# Refining a nanobody against a PadR-family transcription regulator

The starting design was a 124-residue nanobody, modelled against helices, strands and a loop of a PadR N-terminal domain-containing protein from Halobacteriales.

Target sequence: MAATDQKGNRIKDIEPAVDDGELTRFQWTILYLLAREDGCSEYGLGIKRALEAYYGEEVNHGRLYPNLDQLVEMGYVEKEQLDKRTNLYQLTDEGKDLLRADAARCKRIADGLGGER

Starting nanobody: QVQLQESGGGLVQPGGSLRLSCAASGFSEDTFAMSWVRQAPGEGREWVSDILIDSDYTFYADSVKGRFTIARDNVKNTLYLLMDSLKSDDTAVYYCARIGTDGDDPDYYYYDHWGQGTQVTVSS

Structure prediction before any mutation:
């Protein structure tokens, strides 16, 4: 399957249909950054700082917080309130599996970029 | 009110070390974290490091990781920045700042108090 232009639709044919709950690139990046942390977990402030380093620009609360909550609602991240002022975010098993599936998909696509005949 | 005063800045040669101090009137009230932020001439603010007050967990900007250490002393209500292997790019005014989480949302972080800053100059 080629990842070239489609008629404004999702990439078709060999992949499952993707519903309206598909992650944005920003949300994928949050998952990637969590996966690099010990225990696949990090404080909200730590996630903010990691995103800022990744993008090279400030990441404000109005962008970060709603996206973290969406990842929690989707079941890919678990939010634990450690005290009145501290939330810890951790990848769930589903979040880890999503990352593994994404890596496998990217590998299949990259392998398909082989030699021109 | 929370009042923050930095000290310990100065002129140092490349490769040198310096320790900044930030005297605070109180860490333990509504303080979520303490932070060091620097500003070089003609540039915007650059975040350097945070320390969470309840856990002493730390974060560092990539540009200083491995060279700088943030620490605090609850007895003295003092925040420190230990700077090693200083480079000319570290020249800046260094500010300590308090990070609060006002309201009921612990993920709503903002700087609510700033010190006056201390100048660090690294030149050969």
């Amino acid at each position: 399957m080629a990842a070239t232009d489609q008629k404004g639709n999702r990439i078709k044919d060999i992949e499952p249909a993707v519903d309206d709950g598909e992650l944005t690139r920003f949300q994928w990046t949050i998952l990637y950054l969590l996966a690099r942390e010990d225990g696949c977990s990090e404080y909200g402030l730590g996630i903010k700082r990691a995103l800022e380093a990744y993008y090279g620009e400030e990441v404000n609360h109005g962008r970060l917080y709603p996206n973290l909550d969406q990842l929690v609602e989707m079941g890919y991240v678990e939010k634990e309130q450690l005290d009145k002022r501290t939330n810890l975010y951790q990848l769930t098993d589903e979040g880890k599996d999503l990352l593994r599936a994404d890596a496998a998909r990217c590998k299949r696509i990259a392998d398909g970029l082989g030699g021109e005949r | 009110q929370v009042q923050l005063q930095e000290s310990g800045g100065g002129l140092v040669q490349p490769g040198g070390s310096l320790r900044l101090s930030c005297a605070a009137s109180g860490f333990s009230e509504d303080t979520f974290a303490m932070s060091w932020v620097r500003q070089a001439p003609g540039e915007g603010r650059e975040w350097v490091s945070d320390i969470l007050i309840d856990s002493d967990y730390t974060f560092y900007a990539d540009s200083v990781k491995g060279r700088f250490t943030i620490a605090r002393d609850n007895v003295k209500n003092t925040l420190y920045l230990l700077m090693d292997s200083l480079k000319s790019d570290d020249t800046a005014v260094y500010y300590c700042a308090r990070i609060g989480t006002d309201g009921d949302d612990p993920d709503y972080y903002y700087y609510d108090h700033w010190g006056q800053g201390t100048q660090v100059t690294v030149s050969s």

Residues are numbered sequentially along each chain, not by an antibody scheme. Of the nanobody's three binding loops, CDR1 lay against target Arg85, CDR2 covered target Tyr43 and Leu45 and reached Arg49 and Arg85, and CDR3 extended across target His61, Tyr65, Asn87 and Tyr89. Nothing was measured experimentally; all structures and binding effects were computational predictions.

## Round 1: Tyr57Trp

Tyr57Trp enlarged a CDR2 ring that rested against target Tyr43. The variant ranked far lower than the start, which remained the working design. No reliable binding pose emerged, so the cause was uncertain, although the broad, rigid indole may have fitted this spot poorly.

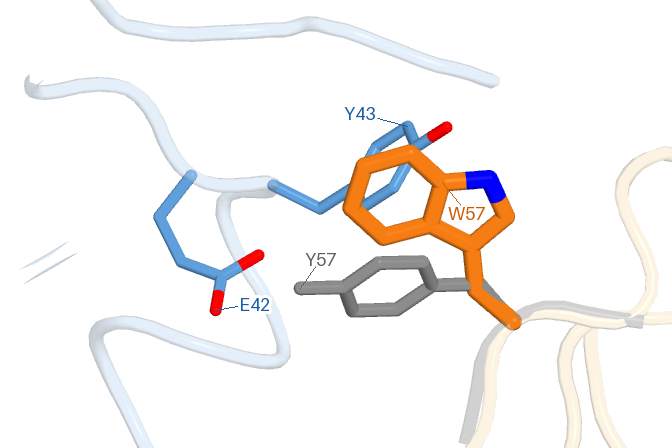
Tyr57Trp is overlaid on the earlier pose near target Glu42 and Tyr43, with the old side chain gray, the new one orange and target residues blue. Throughout, dashed lines are the polar contacts of just the one model drawn; a bond that most other predictions lack is treated as absent in the text.

## Round 2: Glu29Arg, Tyr108Trp and Tyr109Leu

Glu29Arg reversed the charge of a CDR1 residue that had a backbone hydrogen bond to target Arg85. In CDR3, Tyr108Trp enlarged a ring touching target His61, and Tyr109Leu replaced one that lay over target Gly44 and Leu45 and hydrogen-bonded to the latter's backbone.

The combination underperformed in silico and was dropped. Its placement on the target was unclear, and no single substitution could be blamed.

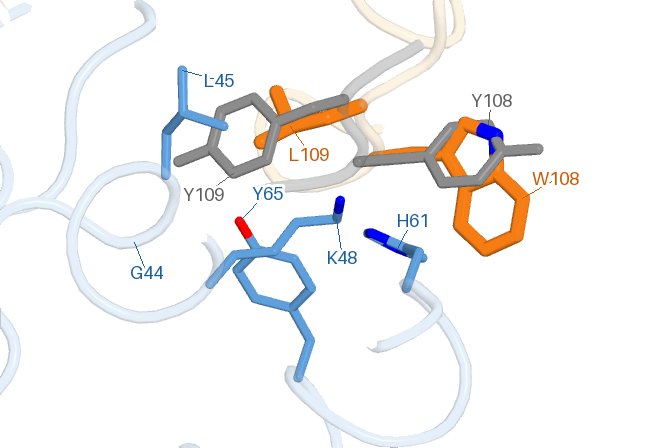
Tyr109Leu and Tyr108Trp are shown with target Gly44, Leu45, Lys48, His61 and Tyr65.

## Round 3: Asp30Tyr, Thr31Asp and Tyr57Pro

Asp30Tyr and Thr31Asp altered CDR1 residues whose backbones hydrogen-bonded to target Arg85, while Tyr57Pro removed the ring beside target Tyr43. The result was a large predicted loss, leaving the working design unchanged. No dependable complex was obtained. Proline may have distorted CDR2, or the other substitutions may have unsettled CDR1.

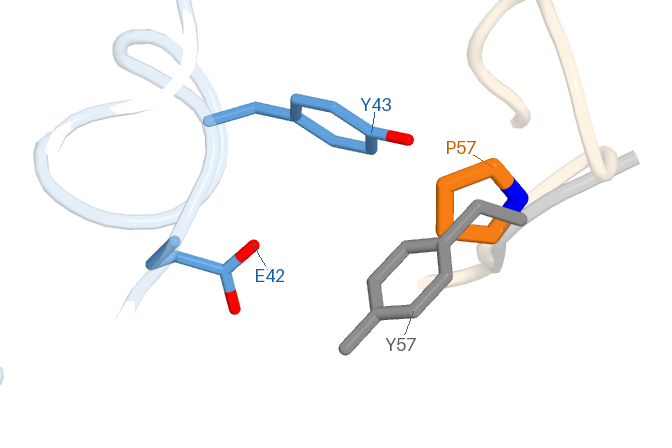
Tyr57Pro is shown beside target Glu42 and Tyr43.

## Round 4: Phe32Ala

Phe32Ala reduced a CDR1 side chain that touched target Leu45 and Arg85 to a methyl group. The variant ranked higher and became the working design.

Ala32 still met target Arg85. Elsewhere, binder Leu52 gained contact with target Leu45, binder Asp54 with target Asp83, and binder Tyr109 with target Tyr65, although Tyr109 lost its hydrogen bond to the target Leu45 backbone. Removing the phenyl ring probably let neighboring side chains settle closer to the target.

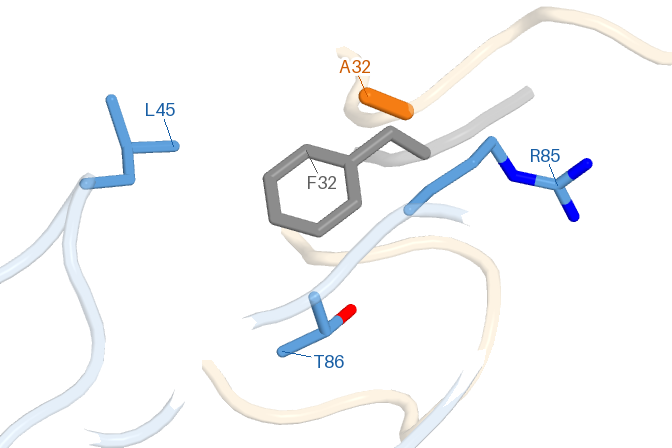
Phe32Ala is shown with target Leu45, Arg85 and Thr86.

## Round 5: Tyr57Arg

Tyr57Arg exchanged the CDR2 ring against target Tyr43 for a flexible, positively charged chain. Predicted binding was essentially unchanged, and tyrosine was retained.

Arg57 kept the Tyr43 contact and formed salt bridges with target Glu37 and Glu42. Meanwhile, binder Phe59 traded target Tyr43 for Glu42, and binder Tyr109 lost a hydrogen bond to the target Arg85 backbone. These shifts, or the cost of stripping water from charged groups, may have offset the new bridges.

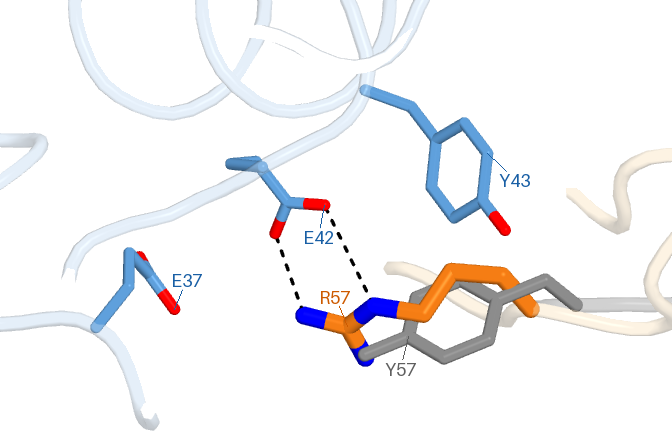
Tyr57Arg is shown with target Glu37, Glu42 and Tyr43.

## Round 6: Asp54Ser

Asp54Ser neutralized a CDR2 residue that formed a salt bridge with target Arg85 and also lay against the negatively charged target Asp83. The variant was predicted to bind more tightly and was carried forward.

Ser54 hydrogen-bonded to target Asp83 and Thr86. Binder Glu29 gained a salt bridge with target Lys84 and binder Pro106 reached target Thr86, while binder Ala32 loosened from target Arg85. Replacing charge repulsion with hydrogen bonds from a small hydroxyl was apparently worth more than the surrendered salt bridge.

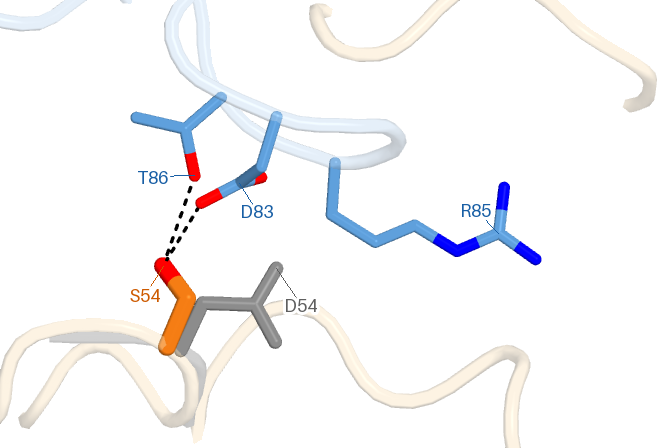
Asp54Ser is shown with target Asp83, Arg85 and Thr86.

## Round 7: Ser35Asp, Asp107Gln and Tyr109Leu

Ser35Asp put a charge on a residue that grazed target Arg49. In CDR3, Asp107Gln changed a residue hydrogen-bonded to target Tyr65, Asn87 and Tyr89, and Tyr109Leu removed a ring contacting target Leu45 and Tyr65.

Together they were expected to hurt binding severely and were discarded. The variant could not be placed reliably. Disruption of the hydrogen bonds around binder Asp107 was a plausible cause, but was not tested alone.

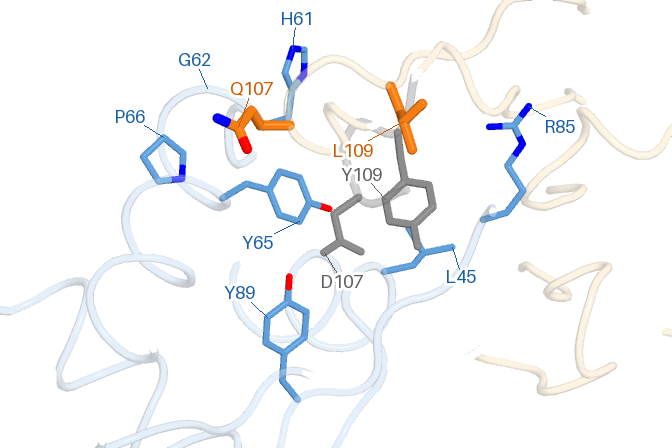
Tyr109Leu and Asp107Gln are overlaid on the earlier pose, with target residues including Leu45, His61, Tyr65 and Tyr89.

## Round 8: Tyr57Ala

Tyr57Ala removed the CDR2 ring leaning on target Tyr43. The variant ranked about level with the working design and was not adopted.

Ala57 still reached Tyr43. Binder Ala32 regained contact with target Arg85, while binder Glu29 lost its bridge to target Lys84. The tyrosine ring therefore seemed to contribute little beyond what a methyl group supplied.

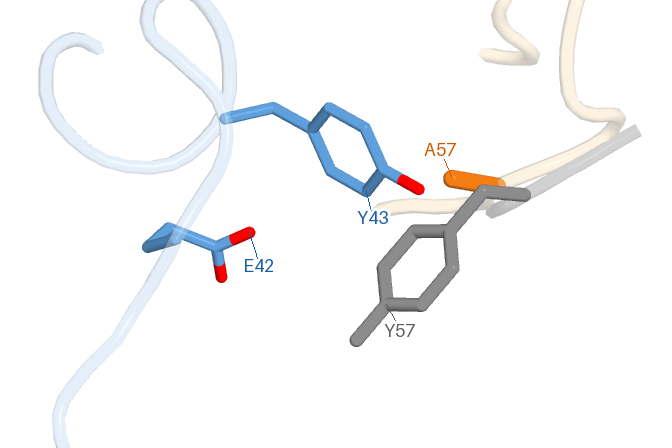
Tyr57Ala is shown beside target Glu42 and Tyr43.

## Round 9: Glu29Pro

Glu29Pro replaced the CDR1 residue that paired with target Lys84 and made a backbone hydrogen bond to target Arg85. This variant was predicted to bind far more weakly and was rejected.

No trustworthy pose was available for inspection. Proline lacks both the negative charge and a backbone amide hydrogen, and it restricts loop shape; any of these could have disturbed CDR1.

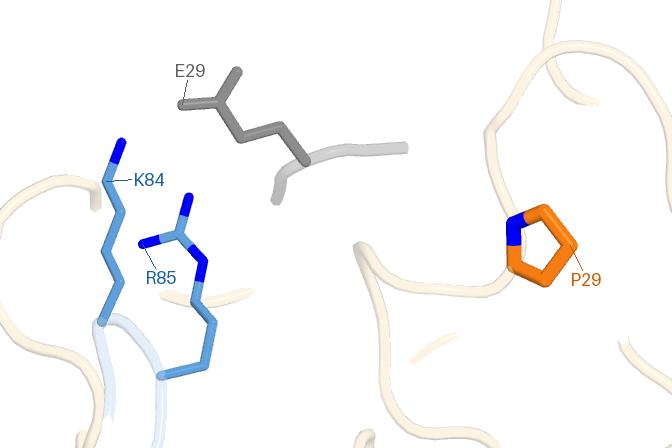
Glu29Pro is overlaid on the earlier pose near target Lys84 and Arg85.

## Round 10: Phe59His, Ile99Glu and Pro106Gln

Phe59His altered the CDR2 ring covering target Tyr43, Leu45 and Gly46. In CDR3, Ile99Glu changed a residue at the fringe of target Leu45 and Arg49, and Pro106Gln changed one nestled against target Arg85, Thr86 and Asn87.

The variant ranked much lower and was set aside. Its binding geometry was unresolved. All three substitutions made nonpolar side chains more polar, which may have weakened packing at the interface or within the nanobody.

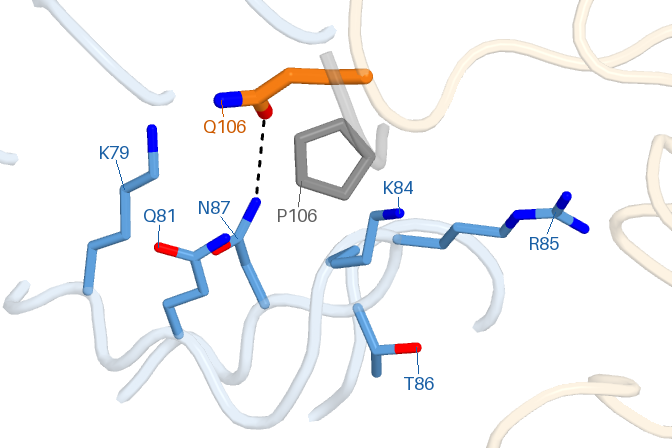
Pro106Gln is shown with target Lys79, Gln81, Lys84, Arg85, Thr86 and Asn87.

## Round 11: Ser35Gly

Ser35Gly deleted a CDR1 side chain that only brushed target Arg49. A predicted loss followed, so serine stayed.

Gly35 made no consistent target contact. Binder Glu29 also lost its bridge to target Lys84, and binder Pro106 parted from target Thr86. These distant effects suggested that serine helped support the binding loops in a way that flexible glycine could not.

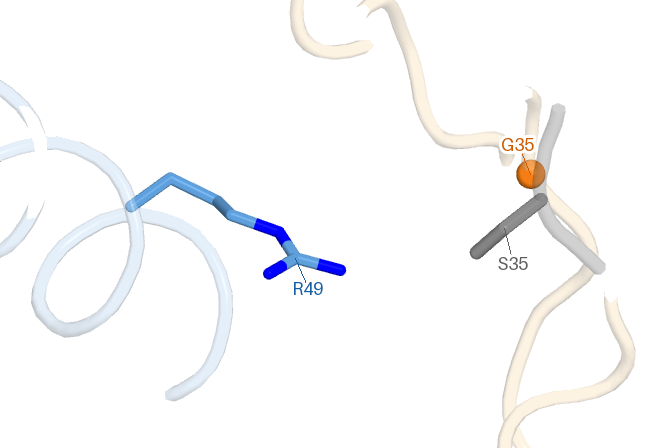
Ser35Gly is shown with target Arg49.

## Round 12: Glu29Asp, Ile53Leu and Ser55Asn

Glu29Asp shortened the CDR1 residue engaging target Lys84 and Arg85. In CDR2, Ile53Leu changed a residue without a persistent target contact, and Ser55Asn lengthened one that skimmed target Tyr43. The combination outperformed the working design in silico and replaced it.

Asp29 lay against target Lys84 and kept the salt bridge, though not the backbone bond to Arg85. The backbone of Leu53 now hydrogen-bonded to target Arg85, and Asn55 hydrogen-bonded to target Tyr43. The added CDR2 bonds offered a likely explanation, though the predicted gain belonged to the whole set.

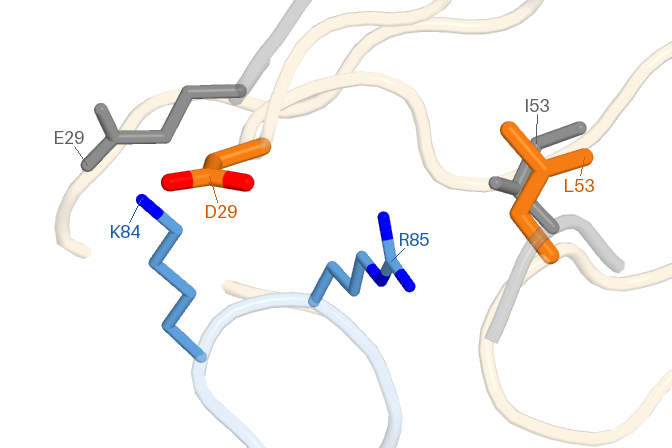
Glu29Asp and Ile53Leu are shown with target Lys84 and Arg85.

## Round 13: Thr101Ile

Thr101Ile put a larger, nonpolar group at a CDR3 position in marginal contact with target Lys84 and Arg85. The ranking hardly moved, and threonine was kept.

Ile101 rested against Arg85, binder Ile99 met target Leu45, and binder Tyr109 hydrogen-bonded to the target Arg85 backbone. The contacts did not explain why these additions brought no predicted benefit.

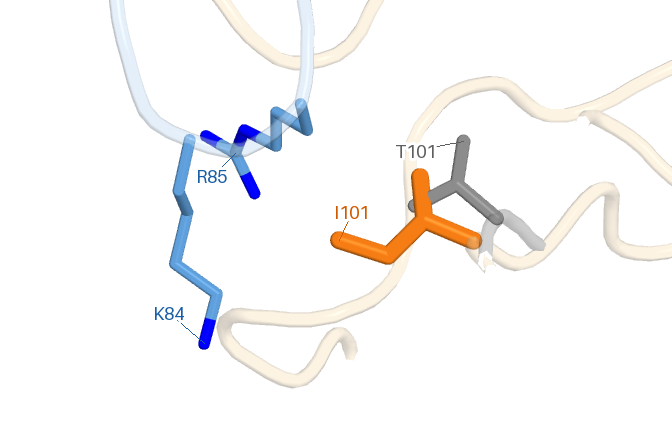
Thr101Ile is shown with target Lys84 and Arg85.

## Round 14: Tyr109Arg

Tyr109Arg introduced a positive charge where a CDR3 ring touched target Leu45. The variant performed comparably in silico, and the working design stood.

Arg109 found no stable partner on the target, and binder Tyr108 lost contact with target His61. Binder Ile99, however, closed on target Leu45, perhaps compensating for the missing ring.

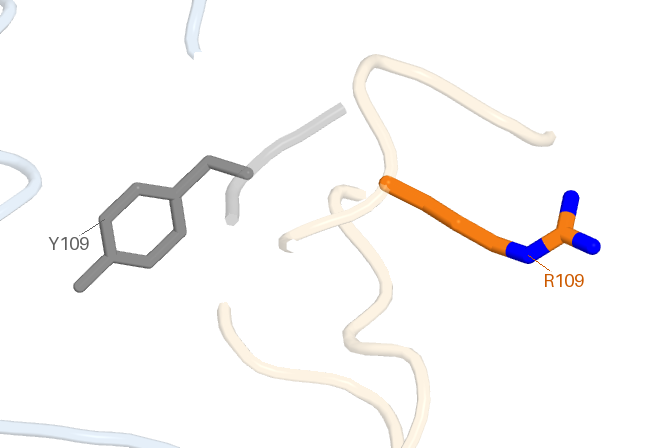
Tyr109Arg is shown with the old binder overlaid on the new pose and no target residue close enough to draw.

## Round 15: Ala32Asp

Ala32Asp placed a carboxylate at a CDR1 position that now only lightly touched target Arg85. The substitution was expected to hurt and was not kept.

Asp32 did form a salt bridge with Arg85, but binder Asp29 lost its hold on target Lys84, and binder Pro106 lost target Thr86. The new pairing may have shifted the target loop away from its other partners.

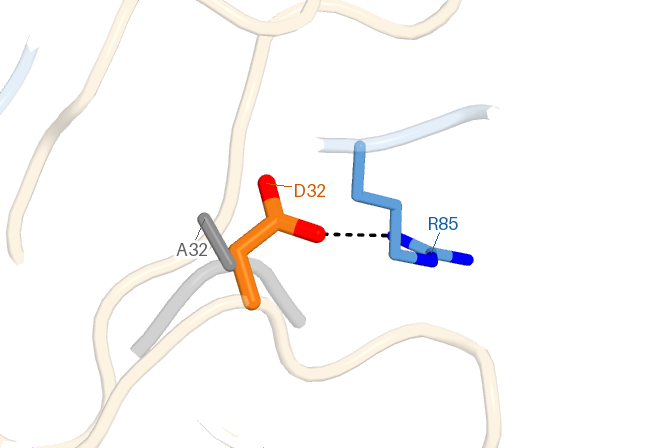
Ala32Asp is shown with target Arg85.

## Round 16: Asp29Glu

Asp29Glu restored the original CDR1 residue where aspartate touched and paired with target Lys84. There was no clear predicted gain or loss, so aspartate remained.

Glu29 made a backbone hydrogen bond to target Arg85 in place of the Lys84 contacts. Either acidic residue appeared to serve, suggesting that the predicted gain in round 12 came mainly from Ile53Leu, Ser55Asn or both.

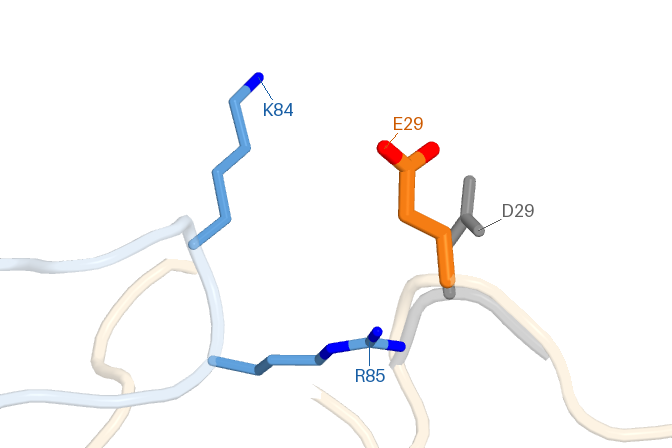
Asp29Glu is shown with target Lys84 and Arg85.

## Round 17: Ser54Asp

Ser54Asp returned a negative charge to the CDR2 position hydrogen-bonded to target Asp83 and Thr86. The variant ranked lower, and serine was retained.

Asp54 made a salt bridge with target Arg85 and hydrogen-bonded to its backbone and to Thr86, but again sat beside target Asp83. Binder Asp29 fitted less closely against target Lys84, and binder Pro106 left target Thr86. As in round 6, repulsion between carboxylates probably outweighed the attractions.

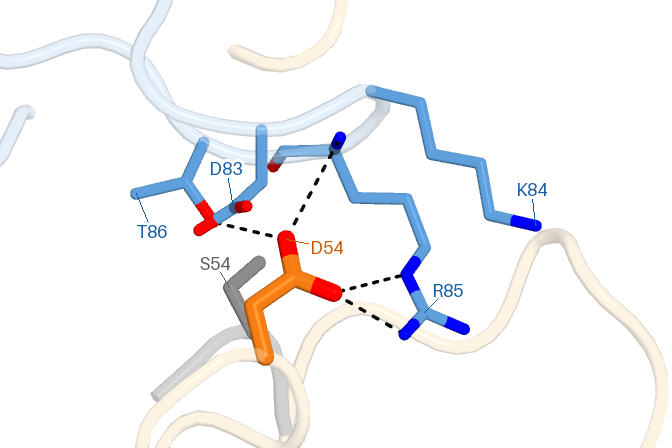
Ser54Asp is shown with target Asp83, Lys84, Arg85 and Thr86.

## The final design and what the target favors

The best design was the one reached in round 12, carrying Glu29Asp, Phe32Ala, Ile53Leu, Asp54Ser and Ser55Asn. It ranked far higher than the start, and its interface was predicted with confidence.

Final nanobody: QVQLQESGGGLVQPGGSLRLSCAASGFSDDTAAMSWVRQAPGEGREWVSDILLSNDYTFYADSVKGRFTIARDNVKNTLYLLMDSLKSDDTAVYYCARIGTDGDDPDYYYYDHWGQGTQVTVSS

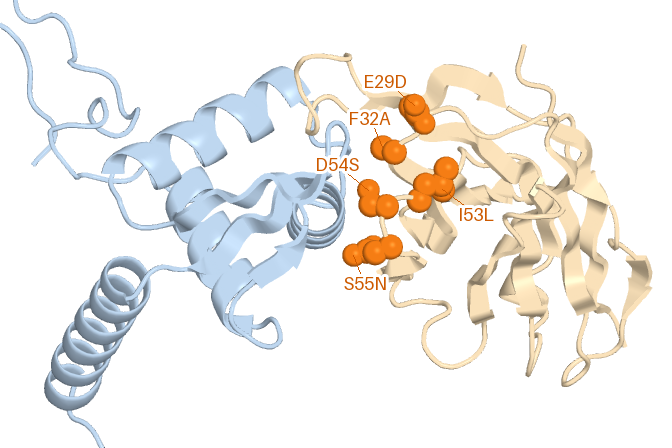
The final complex is shown with the target pale blue, the binder pale orange and side chains that differ from the start as orange spheres.

Around target Asp83 to Thr86, the predictions favor a selective use of negative charge. Binder position 54 suits a small, neutral hydrogen-bonding residue such as serine, and position 32 suits alanine better than phenylalanine or aspartate. Position 29, near target Lys84, accepts either aspartate or glutamate. Binder Leu53 and Asn55 are favored as a pair, adding hydrogen bonds to target Arg85 and Tyr43.

The rest of the modelled interface combines nonpolar cover with polar anchors. Binder Leu52 and Phe59 cover target Tyr43 and Leu45, while binder Trp47, Asp50 and Tyr111 surround target Arg49. Binder Pro106 fits against the target loop, and binder Asp107 hydrogen-bonds to target Asn87 and Tyr89. None was substituted alone, so the case for keeping them rests mostly on their contacts. Binder position 57 tolerates alanine or arginine, 101 isoleucine and 109 arginine.

The predictions disfavor tryptophan at binder position 57, proline at 29, glycine at 35 and aspartate at 32 or 54. Above all, they favor side chains that suit their whole neighborhood: a salt bridge to target Arg85 is not expected to help when it brings like charges together or displaces other contacts.